# Designing a minibinder against the tRNA methyltransferase TrmY

The starting design is a helical minibinder of 82 residues, directed at tRNA (pseudouridine(54)-N(1))-methyltransferase TrmY from Candidatus Verstraetearchaeota. Nothing here has been measured: every structure and every effect on binding is a model's prediction.

Target sequence, possibly one domain of the protein: MRETALLVPSKILRSEELGIATRFVVGAMLLSHGVRPDARTHIIFDGKICITFEGKSMRNVRPDEQSLAGILRAGFERGEGRVMRGIFAKRIDIDEFFGGVRGARLYYSGAYGRVEDLPQEFFAVFGYPNLGIEDRLTKIGFLPVNLGRVELLPDQAVVVLNNRVDRKSK

Starting binder: DRELEKAIFQIQMGILLADDYGDPEKAKRRKKFLKRLLKRIISAGSGPNSSERVKHLAKQAEYLFEVFDESVEDKEIRRRLR

Predicted starting complex, target first:
């Protein structure tokens, strides 16, 4: 299971910056001919509204930004409940949410820091425009991962993450 | 700016997923083509007339090109498969 989360402010719902989140979903979840069945991703607005994309059950999701933007907006407006098959909105407490995750606990540390071997099961946390809660995550066992010497935007970074995991399993 | 971010992302996805094709030779050609597009973005974005944001995106693209470039061992394996 490759599990990822992206923390973003809700203000991006009204701007072109929402493209970071929609592309993050594409990078985390989509293949040429379907959805990664072993993947789950969370878009977390304001640390309060969590929209989860479940690879095992997700159907009829197209990779275009407008469609995914509509899904994210609908999930945020709903606040809690099923948005569509395999996509759920939930109100969360961020400390309880990250305190309960399974797999190796990782956060994207940017351009510098430790390079970690990626396990087969992990939960990796990203943030835009920044993560901002690194110390809180460290206190509950999250370790820093960098994906190279250049700080990447989260949509770029999650693609690099998946590349490393895909190469390791080949 | 935003279109450039989108273009870089789409190139990354194309490279990442190239091996999902059933034909290894097509995958190689696709990767080679996408890497050339990434190089063109790097070159165009690194110019002196580019905004600071565009120059930053070009720097990220340059690094992404390196990420998808293989180690010495990976480069040798890749050469054999071409």
């Amino acid at each position: 299971m490759r599990e990822t989360a992206l923390l973003v402010p809700s203000k991006i719902l009204r701007s072109e910056e929402l493209g970071i989140a929609t592309r993050f979903v594409v990078g985390a979840m989509l293949l040429s001919h379907g959805v990664r069945p072993d993947a789950r991703t969370h878009i977390i607005f304001d640390g309060k509204i969590c929209i989860t994309f479940e690879g095992k059950s997700m159907r009829n999701v197209r990779p275009d930004e407008q469609s995914l933007a509509g899904i994210l907006r609908a999930g945020f407006e709903r606040g809690e409940g099923r948005v569509m098959r395999g996509i759920f909105a939930k109100r969360i407490d961020i400390d309880e949410f990250f305190g309960g995750v399974r797999g190796a606990r990782l956060y994207y540390s940017g351009a510098y820091g430790r390079v970690e071997d990626l396990p087969q099961e992990f939960f990796a946390v990203f943030g835009y425009p920044n993560l901002g809660i690194e110390d809180r995550l460290t206190k509950i066992g999250f370790l820093p991962v960098n994906l190279g010497r250049v700080e990447l935007l989260p949509d770029q970074a999650v693609v690099v993450l998946n590349n490393r995991v895909d190469r390791k399993s080949k | 700016d935003r279109e450039l971010e989108k273009a870089i992302f789409q190139i990354q996805m194309g490279i990442l997923l190239a091996d999902d094709y059933g034909d290894p030779e097509k995958a190689k050609r696709r990767k080679k083509f996408l890497k050339r597009l990434l190089k063109r973005i790097i070159s165009a974005g690194s110019g002196p007339n580019s905004s600071e944001r565009v120059k930053h995106l070009a720097k990220q693209a340059e690094y992404l090109f390196e990420v998808f470039d293989e180690s010495v061992e990976d480069k040798e394996i890749r050469r054999r498969l071409r």

The binder meets the target with its first and third helices. On helix 1, F9, M13 and L16 cover a largely nonpolar patch around target V26, G27 and V159, while E5 forms a salt bridge with target R23. On helix 3, Y63 lies along the target loop from L147 to L152, and Q60 hydrogen-bonds to target Q156 and the backbone of E151. Binder E66 and D74 pair with target R149 and R167, respectively.

Each mutant is made from, and compared with, the current lead, the best design so far.

## E66→Y

With E66→Y, the binder is predicted to bind the target less readily. The glutamate on helix 3 forms a salt bridge with target R149, whereas the tyrosine mutant cannot be placed reliably on the target. Losing the negative charge is a plausible cause, since a neutral ring cannot supply the same pairing.

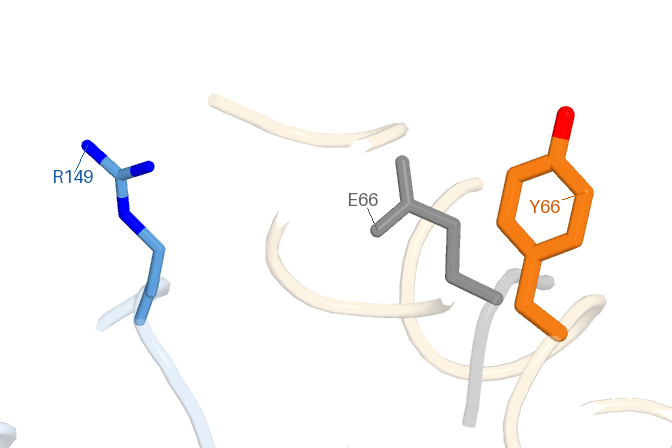
E66→Y beside target R149, with the old side chain in gray, the new one in orange and target residues in blue. The close-ups each come from a single predicted structure, whose polar contacts are dashed; the text counts only contacts that most of the models share.

## E70→W

The replacement is E70→W, and the predicted verdict is strongly destabilizing for binding. E70, further along helix 3, only grazes target R167, yet the tryptophan mutant has no dependable bound arrangement. An acid near an arginine may help even without close contact, or the large indole may not fit.

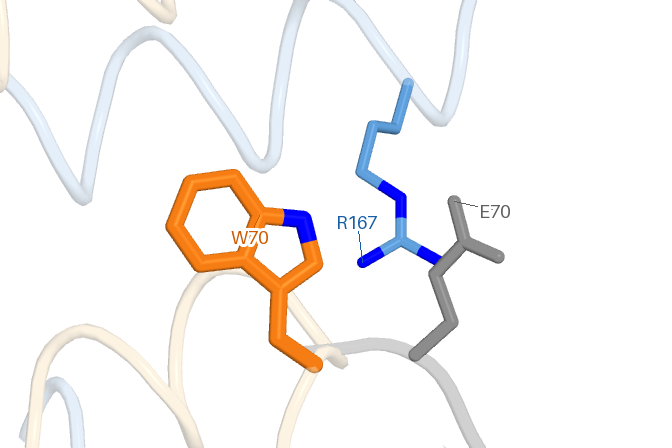
E70→W and target R167, with the mutant overlaid on the current lead's pose.

## M13→F

If M13→F were made, predicted binding would be essentially untouched. The methionine on helix 1 rests against target G27 and V159. Phenylalanine keeps G27, leaves V159 and reaches V26 and L30, apparently trading one set of hydrophobic contacts for an equivalent one. The lead keeps M13.

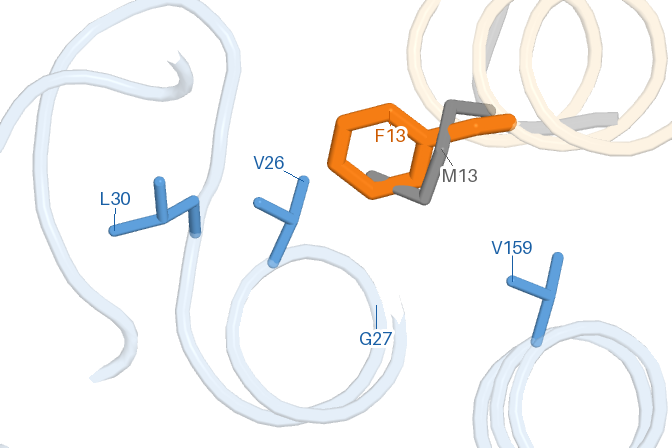
M13→F with target V26, G27, L30 and V159.

## Y21→F

Given Y21→F, the binder is expected to bind more readily. The tyrosine on helix 1 has no lasting contact with the target, and the phenylalanine only brushes target H33. Elsewhere, binder Q60 gains packing against target Q156. Removing the hydroxyl may let the binder settle differently, though these small changes hardly explain the gain. This mutant becomes the current lead.

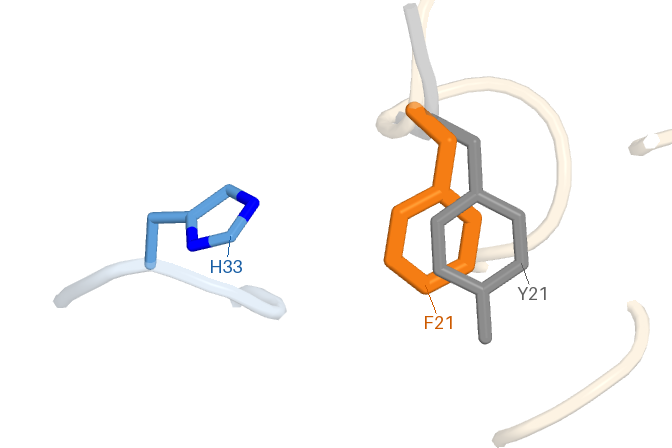
Y21→F beside target H33.

## E66→D

For E66→D, the computed verdict is destabilizing for binding. Aspartate preserves the salt bridge to target R149, but binder V67 loses its contact with target V160. Aspartate is one methylene shorter, so reaching the arginine may, in this lead, pull helix 3 a little out of position. E66 stays.

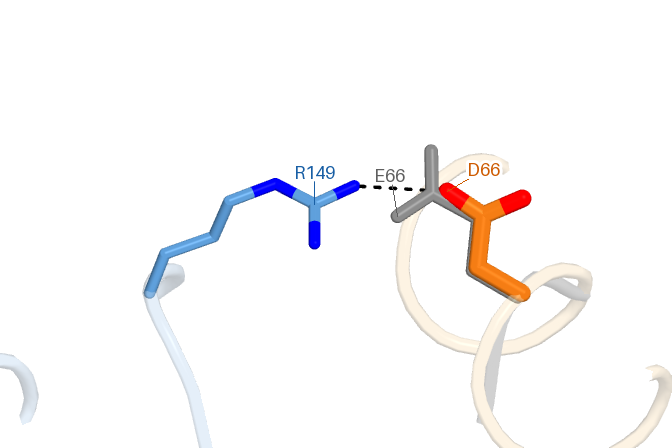
E66→D beside target R149.

## F9→H/Q12→R

Were F9→H/Q12→R made, predicted binding would be severely compromised. In the lead, F9 spreads across target R23, V26, G27, D155 and V159, while Q12 touches V159 and hydrogen-bonds to the backbone of Q156. The model finds no convincing placement for the double mutant.

Histidine offers a smaller, more polar ring, and arginine brings length and charge to a closely packed part of helix 1. Either could be responsible, and this mutant cannot separate them.

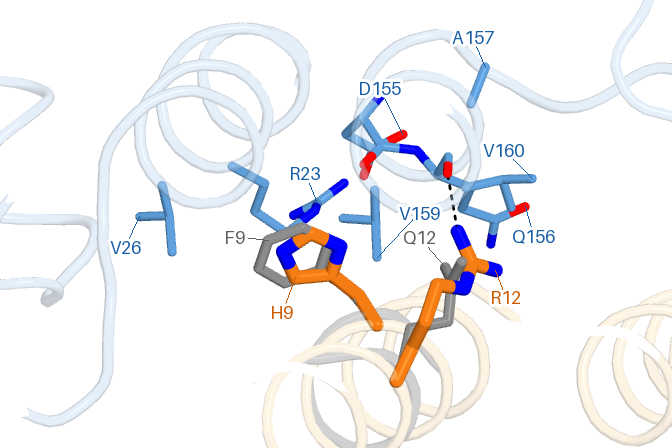
F9→H/Q12→R with target R23, V26, D155, Q156, A157, V159 and V160.

## K6→W/L64→V

Carrying K6→W/L64→V, the binder is predicted to bind less readily. K6 on helix 1 just reaches target R23 and E65, and tryptophan lies more fully against R23. On helix 3, L64 contacts target L152 and Q156, while the shorter valine holds neither.

Binder Q12 and Q60 also lose their hydrogen bonds to the target backbone, and E5 leaves target L153. The shortened side chain may loosen this region, but the tryptophan could equally be displacing it.

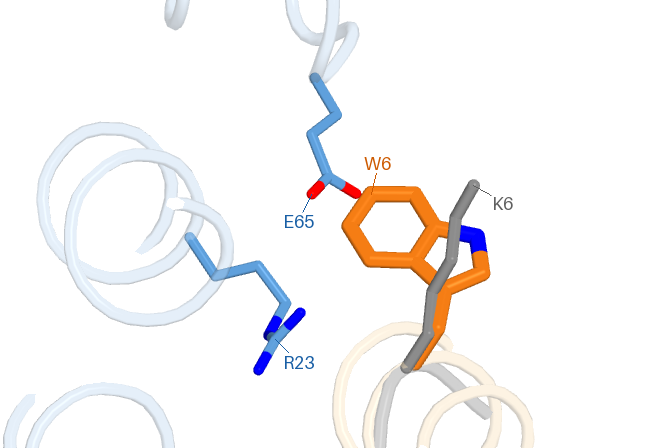
The K6→W replacement with target R23 and E65.

## V67→F

The change V67→F is computed to be strongly destabilizing for binding. Valine on helix 3 sits against target V160, and with phenylalanine the binder's position becomes uncertain. Both residues are hydrophobic, so size is the likely problem: there seems to be too little room for a ring against this target helix.

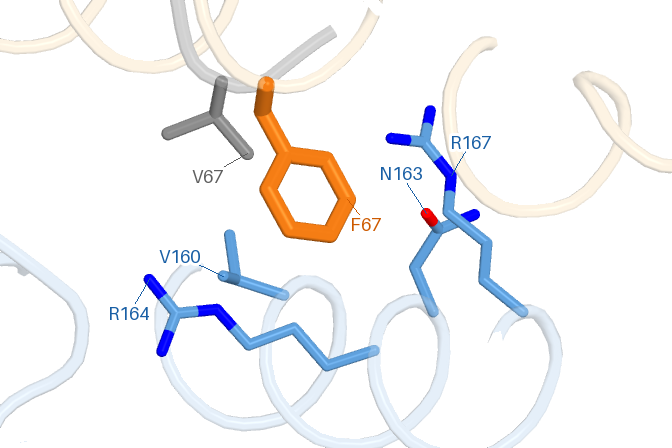
V67→F with target V160, N163, R164 and R167.

## R2→M

If R2→M were made, binding would be compromised, according to the model. Arginine at the start of helix 1 lies against target E16, whereas methionine moves to E17. Binder K6 gains contact with target R23, but Q60 loses its packing on target Q156, and binder E5 comes close to the like-charged target D155. A positive side chain probably suits this acidic edge better than a neutral one.

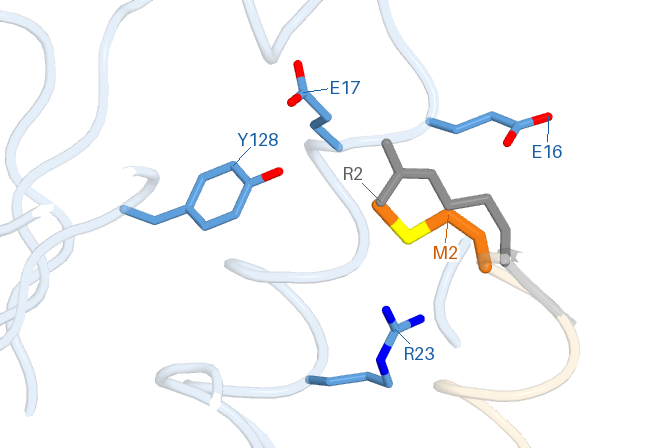
R2→M with target E16, E17, R23 and Y128.

## K59→E

With K59→E, the binder is predicted to bind much more readily. The lysine on helix 3 makes no persistent target contact, and the glutamate only skims target V150, but the binder as a whole shifts. Binder Q12 gains a hydrogen bond to target D155, and I15 settles onto target V159 and N163. In exchange, F9 gives up target G27 and D155, and E5 leaves L153.

The glutamate's own contact does not explain the gain. Reversing the charge may favor the new seating indirectly, through the binder's own structure or longer-range electrostatics. This mutant becomes the current lead.

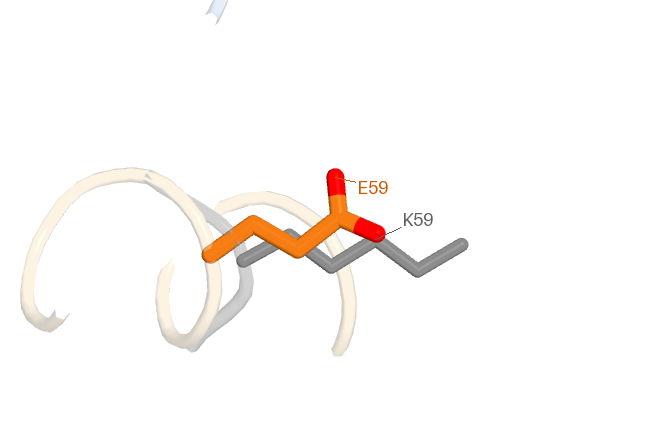
K59→E on the binder, with no target residue near enough to draw.

## L16→I/L37→V

For L16→I/L37→V, the predicted verdict is stabilizing for binding. Binder L16 by now lies on target V26, G27 and V159, and isoleucine touches the same residues. Position 37, on helix 2, has no regular target contact with either side chain.

Isoleucine might fit the patch more snugly, or valine might alter the binder's internal packing. The contacts do not decide between them, and both replacements pass into the current lead.

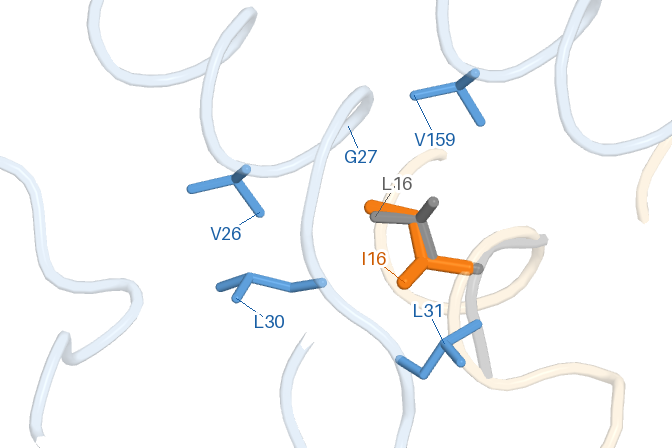
The L16→I replacement with target V26, G27, L30, L31 and V159.

## A18→I

If A18→I were made, predicted binding would be improved. The alanine on helix 1 stays clear of the target, and isoleucine only grazes target S32. The clearer change is next door: binder L17 exchanges its packing against S32 for a backbone hydrogen bond, and D20 gains a backbone hydrogen bond to the same serine. The larger side chain may position this end of the helix better against the target loop. I18 joins the current lead.

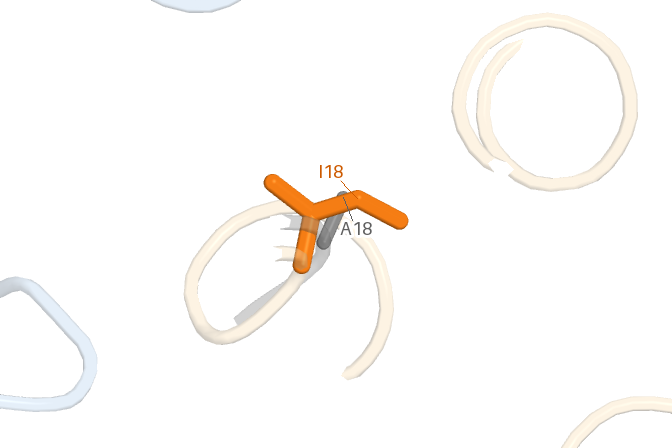
A18→I on the binder, with no target residue close enough to show.

## I15→Q

Given I15→Q, the binder is expected to bind far less readily. Glutamine touches target V159 and N163, just as isoleucine does. However, binder L17 and D20 lose their backbone hydrogen bonds to target S32, with L17 reverting to simple packing, and Q12's hydrogen bond moves to the backbone of target D155.

A flexible, polar amide is probably a poor partner for the valine, and may let helix 1 slip. Touching the same neighbors does not make two side chains equivalent.

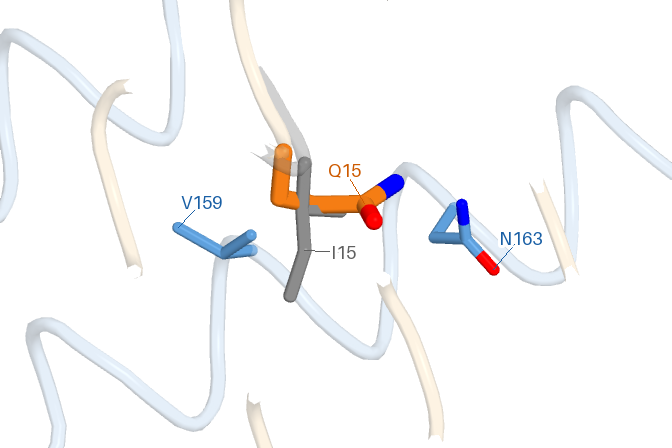
I15→Q with target V159 and N163.

## E5→Y

The replacement is E5→Y, and the computed verdict is neutral for binding. The salt bridge from helix 1 to target R23 disappears, and the tyrosine rests on target L153 instead. The new packing appears to offset the lost charge pair. The lead keeps E5.

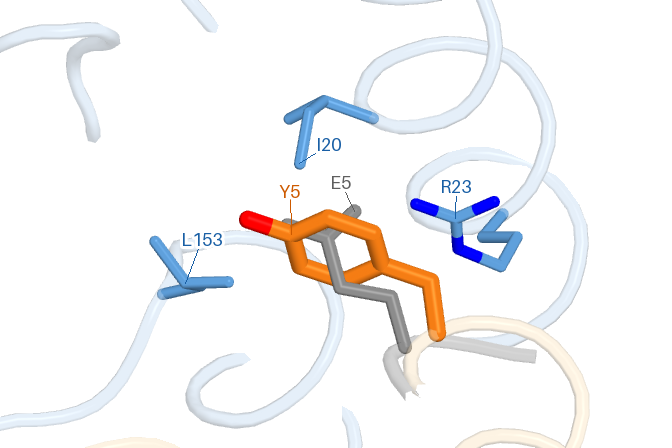
E5→Y with target I20, R23 and L153.

## E59→W

Were E59→W made, predicted binding would be about the same. Like glutamate, tryptophan makes only glancing contact with target V150. A negative charge is therefore apparently unnecessary here, and the earlier gain may owe more to removing lysine than to adding glutamate. E59 is retained.

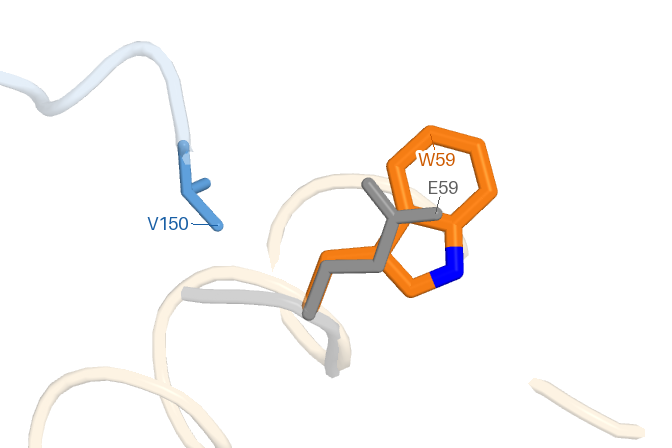
E59→W beside target V150.

## E66→D revisited

With E66→D in the present lead, the binder is predicted to bind much as before. Both acids again form the salt bridge to target R149, and this time no other contact is lost. The binder has shifted since the earlier test, which may be why the shorter side chain is now tolerated. The same replacement can behave differently in different backgrounds. E66 stays.

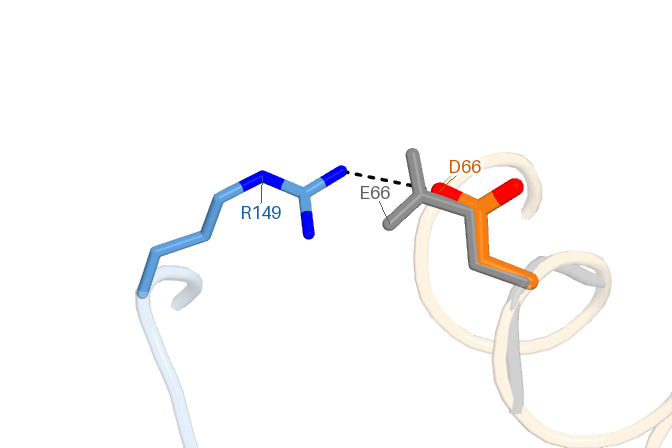
E66→D in the later lead, beside target R149.

## Y63→N

For Y63→N, the predicted verdict is strongly destabilizing for binding. The tyrosine on helix 3 lies across target G148, R149, V150 and L152, and hydrogen-bonds to R164 and the backbone of L147. The asparagine mutant has no reliable position on the target. Asparagine can form hydrogen bonds too, but it probably lacks the reach and broad surface needed to hold this loop.

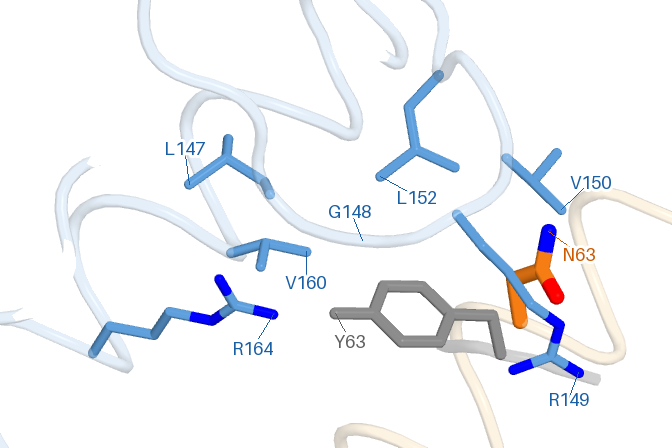
Y63→N with target L147, G148, R149, V150, L152, V160 and R164.

## The final design

The best design overall carries L16→I/A18→I/Y21→F/L37→V/K59→E. It is predicted to bind far better than the starting design, and its interface is modelled with confidence.

Final binder: DRELEKAIFQIQMGIILIDDFGDPEKAKRRKKFLKRVLKRIISAGSGPNSSERVKHLAEQAEYLFEVFDESVEDKEIRRRLR

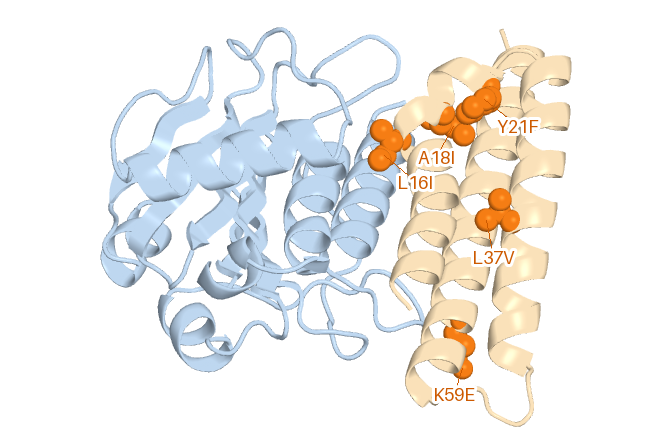
The final complex, with the target in pale blue, the binder in pale orange and the side chains that differ from the start as orange spheres.

## What TrmY wants from a binder

On binder helix 1, the predictions favor a hydrophobic face, with F9, I15 and I16 covering the patch around target V26, G27 and V159. Position 13 accepts methionine or phenylalanine. Polar contacts flank this face: binder Q12 bonds to target D155, and L17 and D20 bond to target S32, apparently helped by isoleucine at 18. Phenylalanine is preferred to tyrosine at 21.

On helix 3, they favor tyrosine at 63 against the target's L147 to L152 loop and a compact hydrophobic residue at 67. The final design also keeps Q60 and L64 against target Q156. Charges complement the target at the edges, with binder R2 facing target E16, an acid at 66 facing R149, and E70 and D74 facing R167. Binder positions 5 and 59 allow more freedom, each accepting glutamate or the aromatic residue tried there.

The predictions argue against lysine at binder position 59, glutamine at 15, a small polar residue at 63, methionine at 2, and the aromatic rings tried at 66, 67 and 70. They also disfavor F9→H/Q12→R and K6→W/L64→V, although only as pairs.